Scientist: What is the target, and where does the binder sit?

Colleague: It is holo-[acyl-carrier-protein] synthase from Actinomycetota. A helical, 91-residue minibinder lies across a site made mostly of strands. All structures and binding outcomes here are computed predictions, with no experimental measurements behind them.

Scientist: The target sequence is: MTVIRTGTDLADVEDVIRGITSHGERYLARVFTVQERVDTGDDPERLAARFAAKEAVVKLLRPTRTDPVPLADVAVVLDEHGAPSVALAGAAAALAEAIGCGPIAISLSHERGLAVATAVALSER

The starting binder is: DDDDDDDEEELEEVRRQAVLVRLLKKVGRNLKRQLRQMLRALEKGDGEAEKKMEEFIEALDYILEYLDALQKRLDALEKELEEEVEEEEEQ

Structure prediction before any mutation:
């Protein structure tokens, strides 16, 4: 049986700015992968869009409270054409395998202090 | 009772909603393009997945049309509120 899974998230760029100004490297390292930081140059608007995308993917996977998925396990990576895609590691990868999740399509954008992302995949359950 | 503060707050909220609608349209159009590519990659023999994906794309199209109409209404409201704020500032 095949189901469609989705997730959507809205992020406020000011929340990312606050995390950076309050906690610096601890915030960035906890939430973003090294490659995501390189790809964005730590620009808050671009980071907020990735944050929204990571949240959207976690929502799509629907982890339980006893089996949480850290945001760093979901990475927004750029393909050979510079388009964003999703790479999963750790708990995120394990959950995706357990539910038979196929490739995850993501779309993200930011404008004037807001970022939005959505994710869609076909899954066995 | 300060009407000027209320109008400026309403204008900022409308502007924020307009930004959100523009973002949702951008994200939605890009997602639709990706989903169409995924649909073409589905080979015959997975008709259930193909049918569900087609239905999702149709729903996405409906939502995009709604967002376009909403954007036009928000743009008009934003312009109306900008005129009201300008009139109050001239007092």
């Amino acid at each position: 049986m095949t189901v469609i899974r989705t997730g959507t998230d809205l992020a406020d760029v000011e929340d990312v700015i606050r995390g950076i100004t309050s906690h610096g490297e601890r915030y960035l390292a906890r939430v973003f992968t090294v490659q995501e930081r390189v790809d964005t140059g730590d620009d808050p608007e671009r980071l907020a869009a990735r944050f929204a995308a990571k949240e959207a993917v976690v929502k799509l996977l629907r982890p339980t409270r006893t089996d949480p998925v850290p945001l760093a396990d979901v990475a927004v990576v750029l393909d050979e054409h510079g388009a964003p895609s999703v790479a999963l590691a750790g708990a995120a990868a394990a959950l995706a395998e357990a539910i038979g999740c196929g490739p995850i399509a993501i779309s993200l954008s930011h404008e004037r202090g807001l970022a939005v992302a959505t994710a869609v995949a076909l899954s066995e359950r | 009772d300060d009407d000027d503060d209320d109008d400026e707050e309403e204008l900022e909220e409308v502007r924020r909603q307009a930004v959100l609608v523009r973002l949702l349209k951008k994200v939605g159009r890009n997602l639709k393009r990706q989903l169409r590519q995924m649909l073409r990659a589905l080979e015959k023999g997975d008709g259930e997945a193909e049918k569900k994906m087609e239905e999702f794309i149709e729903a996405l199209d409906y939502i995009l049309e709604y967002l376009d109409a909403l954007q036009k209404r928000l743009d008009a409201l934003e312009k109306e509120l900008e005129e009201e704020v300008e009139e109050e500032e001239e007092q």

Each step modifies the best design so far, the baseline. In the binder's first helix, V27 touches target S107, L108, V116 and T118. Up, down, or flat: binding after V27→A?

Colleague: Far down, in the prediction. Of those partners, alanine keeps only V116, so it is probably too small to fill the space.

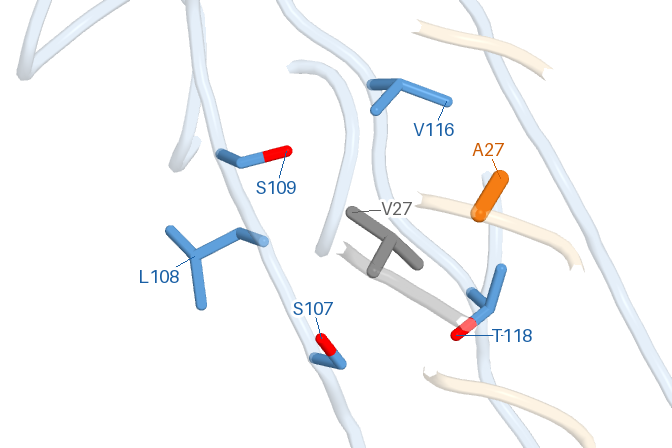
V27→A, with the old side chain gray, the new one orange, and target S107, L108, V116 and T118 blue. Each close-up shows one of several predicted models, with close polar atoms joined by dashes; the description keeps to bonds found in a majority of the models.

Scientist: Binder L31 rests on target T118 and V120, while K52, in the second helix, touches target I4 and hydrogen-bonds to T2's backbone. Tell me if L31→V/K52→L compromises binding.

Colleague: Yes, predicted binding is compromised. V31 keeps both partners, and L52 loses the hydrogen bond but lies against target T2, V3 and I4. Either substitution could be responsible.

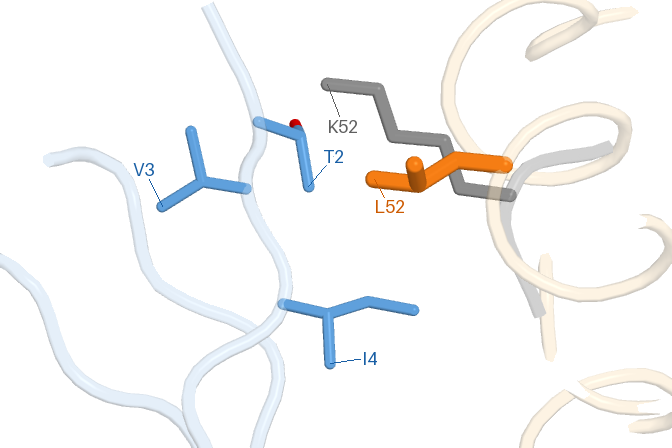
K52→L beside target T2, V3 and I4.

Scientist: Binder L20 only grazes target L10 and V116. What does L20→I do to affinity?

Colleague: Raises it, as modelled. Isoleucine settles against target L10 and L114; branching nearer the backbone may suit this hydrophobic patch. L20→I joins the baseline.

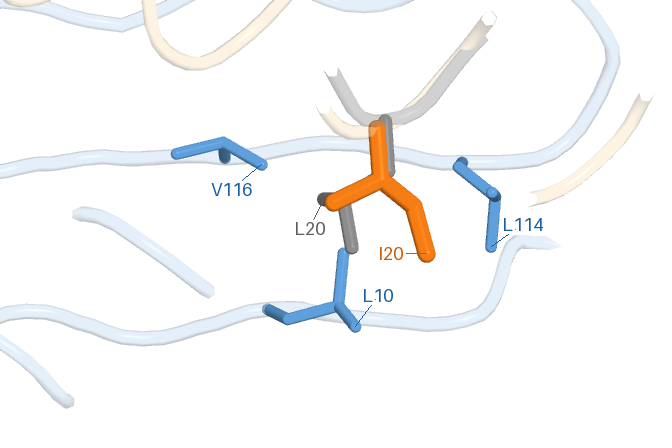
L20→I beside target L10, L114 and V116.

Scientist: Binder N30 hydrogen-bonds to target S107, and A49 brushes target T2 and L122. Would you expect N30→D/A49→D to help engagement?

Colleague: No, it is expected to hinder it. D30 keeps its bond and D49 bonds to target T2, but binder V27 loses its backbone bond to S107. The added charges may cost more than the new bonds repay.

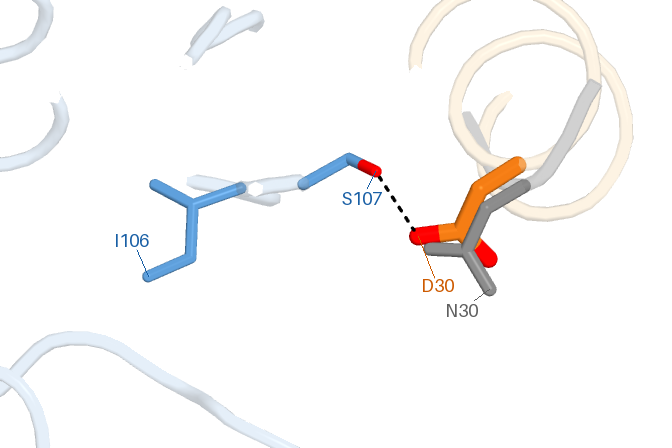
N30→D beside target I106 and S107.

Scientist: Binder K26 forms a salt bridge with target E111, and L31 touches target A105, T118 and V120. Is binding better or worse after K26→R/L31→I?

Colleague: Better, by prediction, and both carry forward. R26 keeps the bridge and adds a hydrogen bond to target S109, while I31 covers target A105, I106, S107 and T118. Arginine's extra donors or isoleucine's fit could explain the gain.

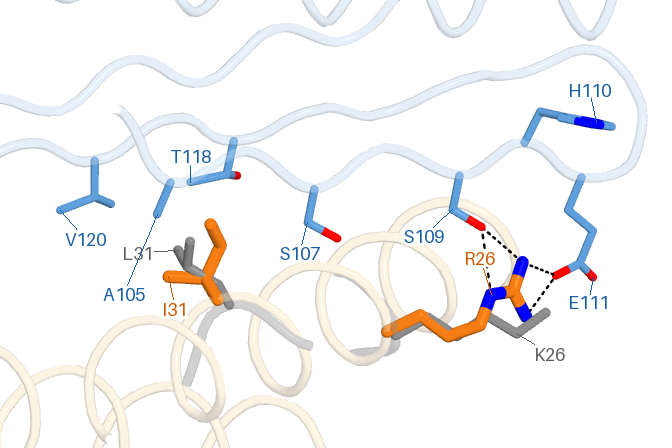
K26→R/L31→I beside target A105, S107, S109, E111 and T118.

Scientist: Binder L23 nestles among target S109, H110, E111, L114, A115 and V116. Up, down, or flat after L23→V?

Colleague: Predicted binding is sharply down. Valine retains only S109 and V116, apparently lacking the reach to span both strands fully.

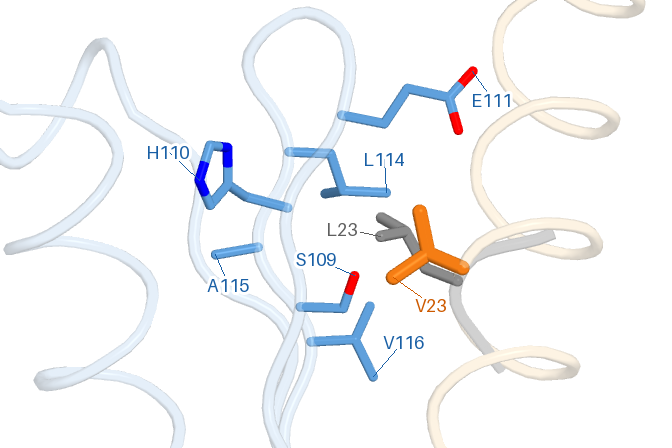
L23→V beside target S109 to E111 and L114 to V116.

Scientist: Binder V19 touches target E111, R112 and L114, and K52 bonds to target T2's backbone. Tell me if V19→T/K52→L compromises binding.

Colleague: No, modelled binding is about the same, so the baseline stays. T19 loses R112, and L52 trades its bond for contact with target T2, V3 and I4. This hints that L31→V caused the earlier loss, though no step isolates it.

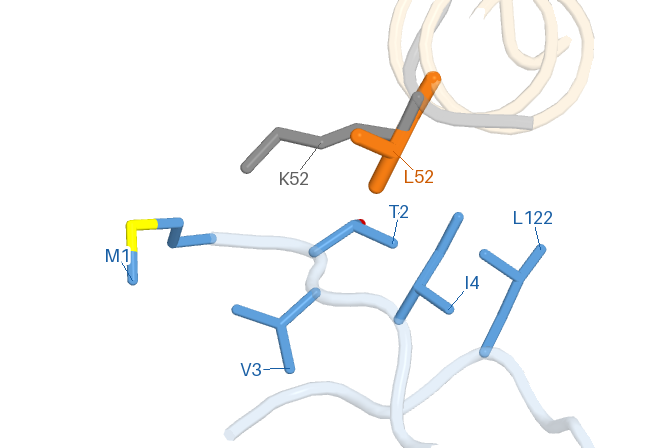
K52→L beside target M1, T2, V3 and I4.

Scientist: Back to binder N30 and its hydrogen bond with target S107. What does N30→T do to affinity?

Colleague: Reduces it, in the prediction. Threonine still touches S107 but loses the bond, perhaps because its hydroxyl cannot reach.

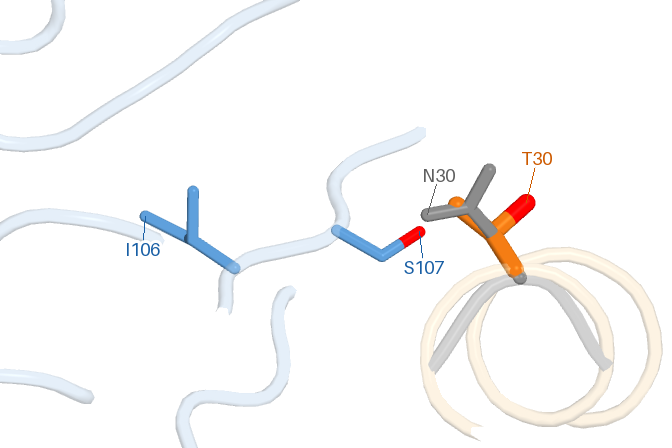
N30→T beside target I106 and S107.

Scientist: Binder L23 spans the target strands around H110 and V116, and K52 bonds to target T2. Would you expect L23→H/K52→L to help?

Colleague: No, predicted engagement is far worse. The binder cannot be placed reliably, so there are no contacts to interpret. Since K52→L is tolerated elsewhere, I suspect the polar histidine ring.

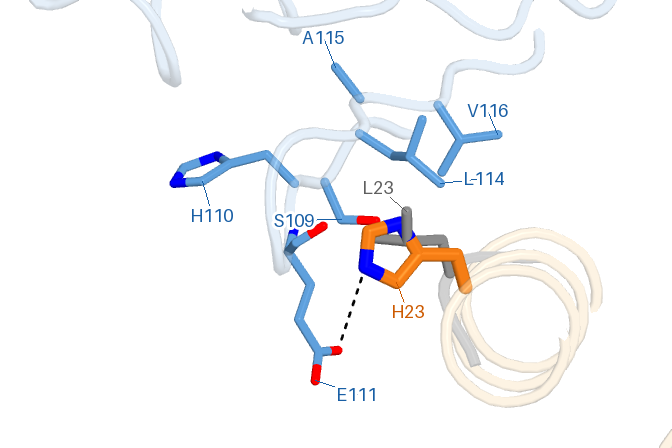
L23→H beside target S109 to E111 and L114 to V116.

Scientist: On the binder's second helix, F56 covers target I4, T6 and V120. Better or worse after F56→S?

Colleague: Worse, as computed. Serine only skims I4, probably leaving bare the surface that the ring buries.

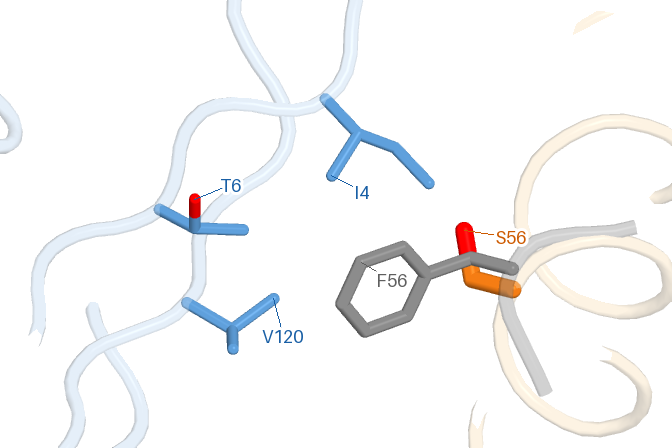
F56→S beside target I4, T6 and V120.

Scientist: Take that same ring together with binder N30, the partner of target S107. Up, down, or flat after N30→D/F56→Y?

Colleague: Flat, by prediction, and neither is kept. D30 holds the bond, and tyrosine covers target I4 and V120, though not T6. Another aromatic ring seems adequate.

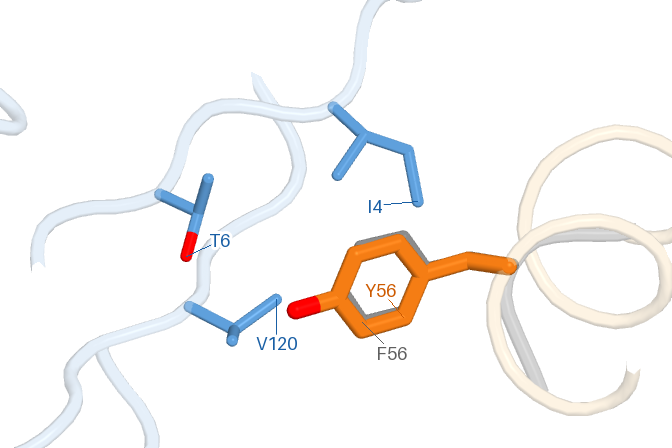
F56→Y beside target I4, T6 and V120.

Scientist: Tell me if N30→D alone, at that contact with target S107, compromises binding.

Colleague: No, predicted binding is intact, and the baseline stands. Aspartate can still accept the hydrogen bond, and binder R16 gains a salt bridge to target D12. That casts suspicion on A49→D in the earlier pair, although the baseline differs.

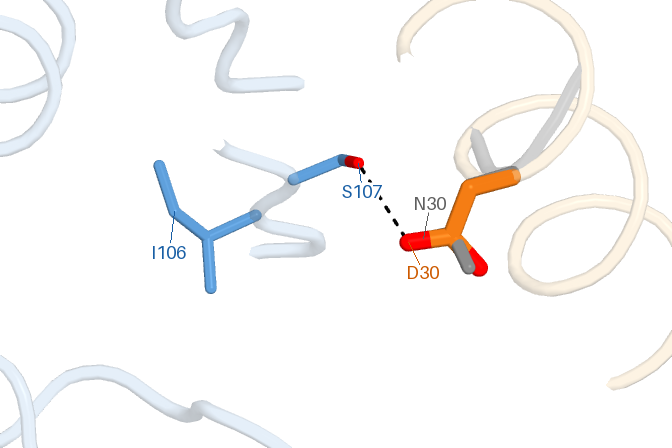
N30→D beside target I106 and S107.

Scientist: Binder N30 bonds to target S107, whereas D75, in the second helix, has no lasting target contact. What does N30→D/D75→N do to affinity?

Colleague: Leaves it about the same, as modelled, so neither carries forward. The S107 bond persists and the R16 bridge appears again, while N75 seems to remain a bystander.

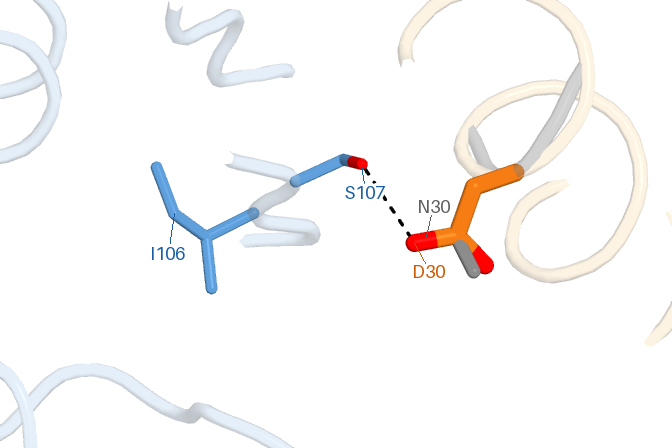
N30→D with target I106 and S107.

Scientist: Binder I31 sits on target A105, I106, S107 and T118, and M38 hardly reaches target P103 and A105. Would you expect I31→F/M38→L to help?

Colleague: No, it is expected to hinder binding greatly. F31 shifts to target T6 and V120, and L38 meets target V120 and L122. Binder I20, L23 and K52 also lose contacts. The bulky ring may displace the helix, but M38→L could contribute.

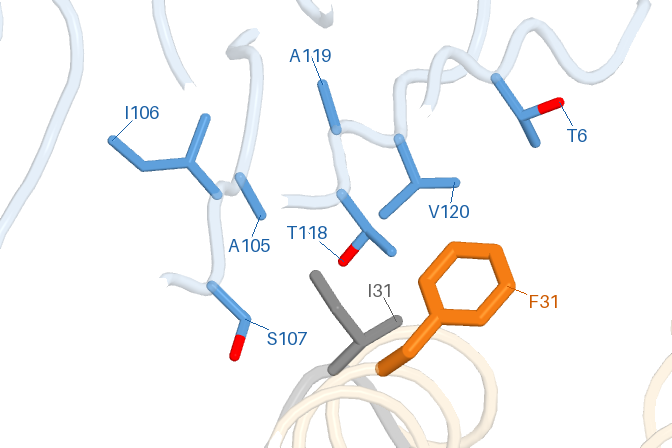
I31→F beside target T6, A105, S107, T118 and V120.

Scientist: Q91, the binder's terminal residue, has no stable partner on the target. Better or worse after Q91→N?

Colleague: Neither; predicted binding is similar, and Q91 stays. Asparagine finds no partner either, presumably because it lies outside the interface.

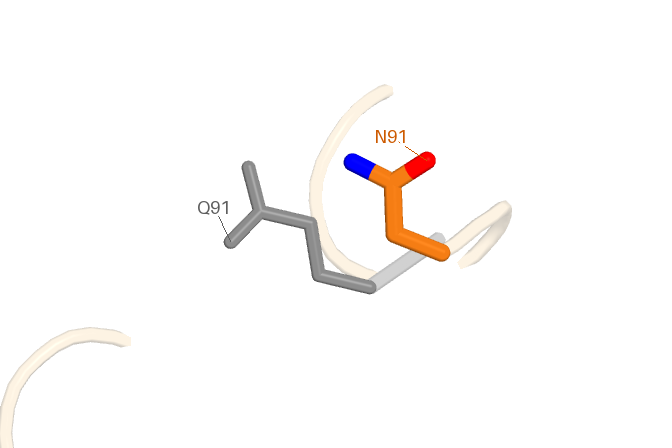
Q91→N, with no target residue close enough to draw.

Scientist: Binder V27 touches target S107, L108 and V116, while I31 covers target A105 to S107 and T118. Up, down, or flat after V27→E/I31→L?

Colleague: Far down, as computed. E27 hydrogen-bonds to target S107 and S109, but L31 touches only target V120, and binder L23, Q34 and K52 lose contacts as others gain some. Burying glutamate's charge is a likely cost, though the two effects aren't separated.

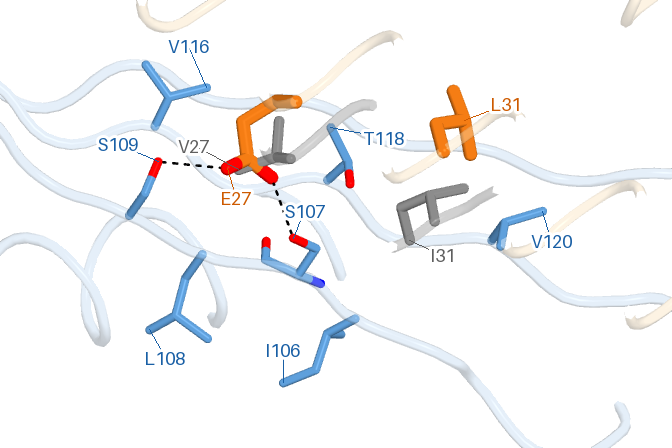
V27→E/I31→L beside target S107, S109, V116, T118 and V120.

Scientist: Binder D5, early in the first helix, makes no sustained target contact. Tell me if D5→S compromises binding.

Colleague: No, predicted binding is essentially unchanged, and D5 stays. Serine also lacks a steady partner, which probably explains it.

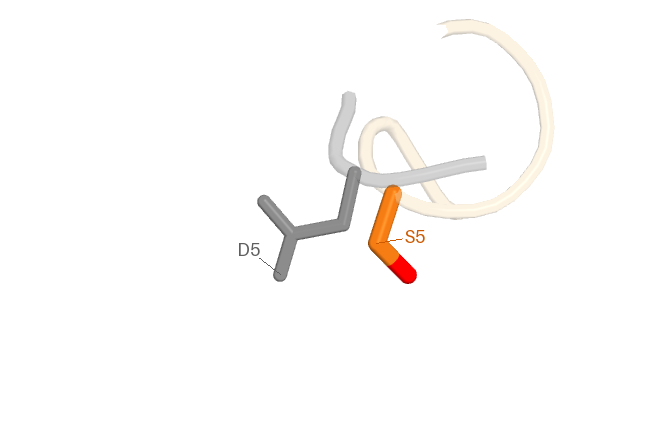
D5→S, with no target residue close enough to draw.

Scientist: Which design is best overall?

Colleague: The one carrying L20→I/K26→R/L31→I, with a confidently modelled interface and far better predicted binding than the start: DDDDDDDEEELEEVRRQAVIVRLLKRVGRNIKRQLRQMLRALEKGDGEAEKKMEEFIEALDYILEYLDALQKRLDALEKELEEEVEEEEEQ

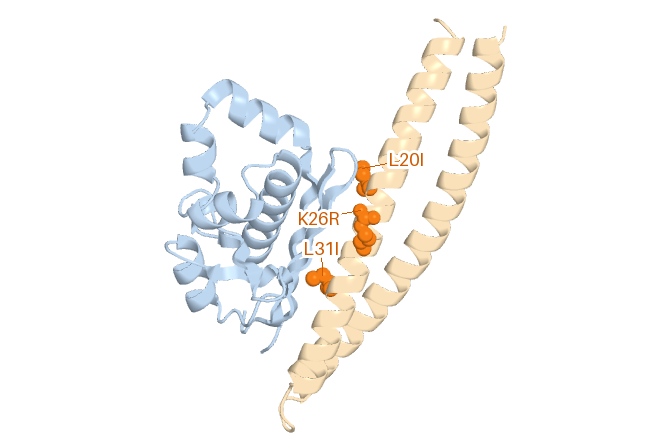
The final complex, with the target pale blue, the binder pale orange, and L20→I/K26→R/L31→I as orange spheres.

Scientist: So what does this target want from a binder?

Colleague: The predictions favor closely fitted aliphatic side chains along the binder's first helix: I20 on target L10 and L114, L23 spanning two strands, and V27 on target S107, L108 and V116. Binder I31 and R26 are favored as a pair, with the arginine reaching target S109 and E111. Binder position 30 suits asparagine or aspartate, bonding to target S107, and position 56 suits an aromatic ring over target I4 and V120.

They disfavor shrinking binder positions 23, 27 or 56, or putting threonine at 30. Histidine at 23, glutamate at 27, valine or phenylalanine at 31 and aspartate at 49 also look risky, though each appears only in a paired substitution. The changes away from the interface bring no predicted gain.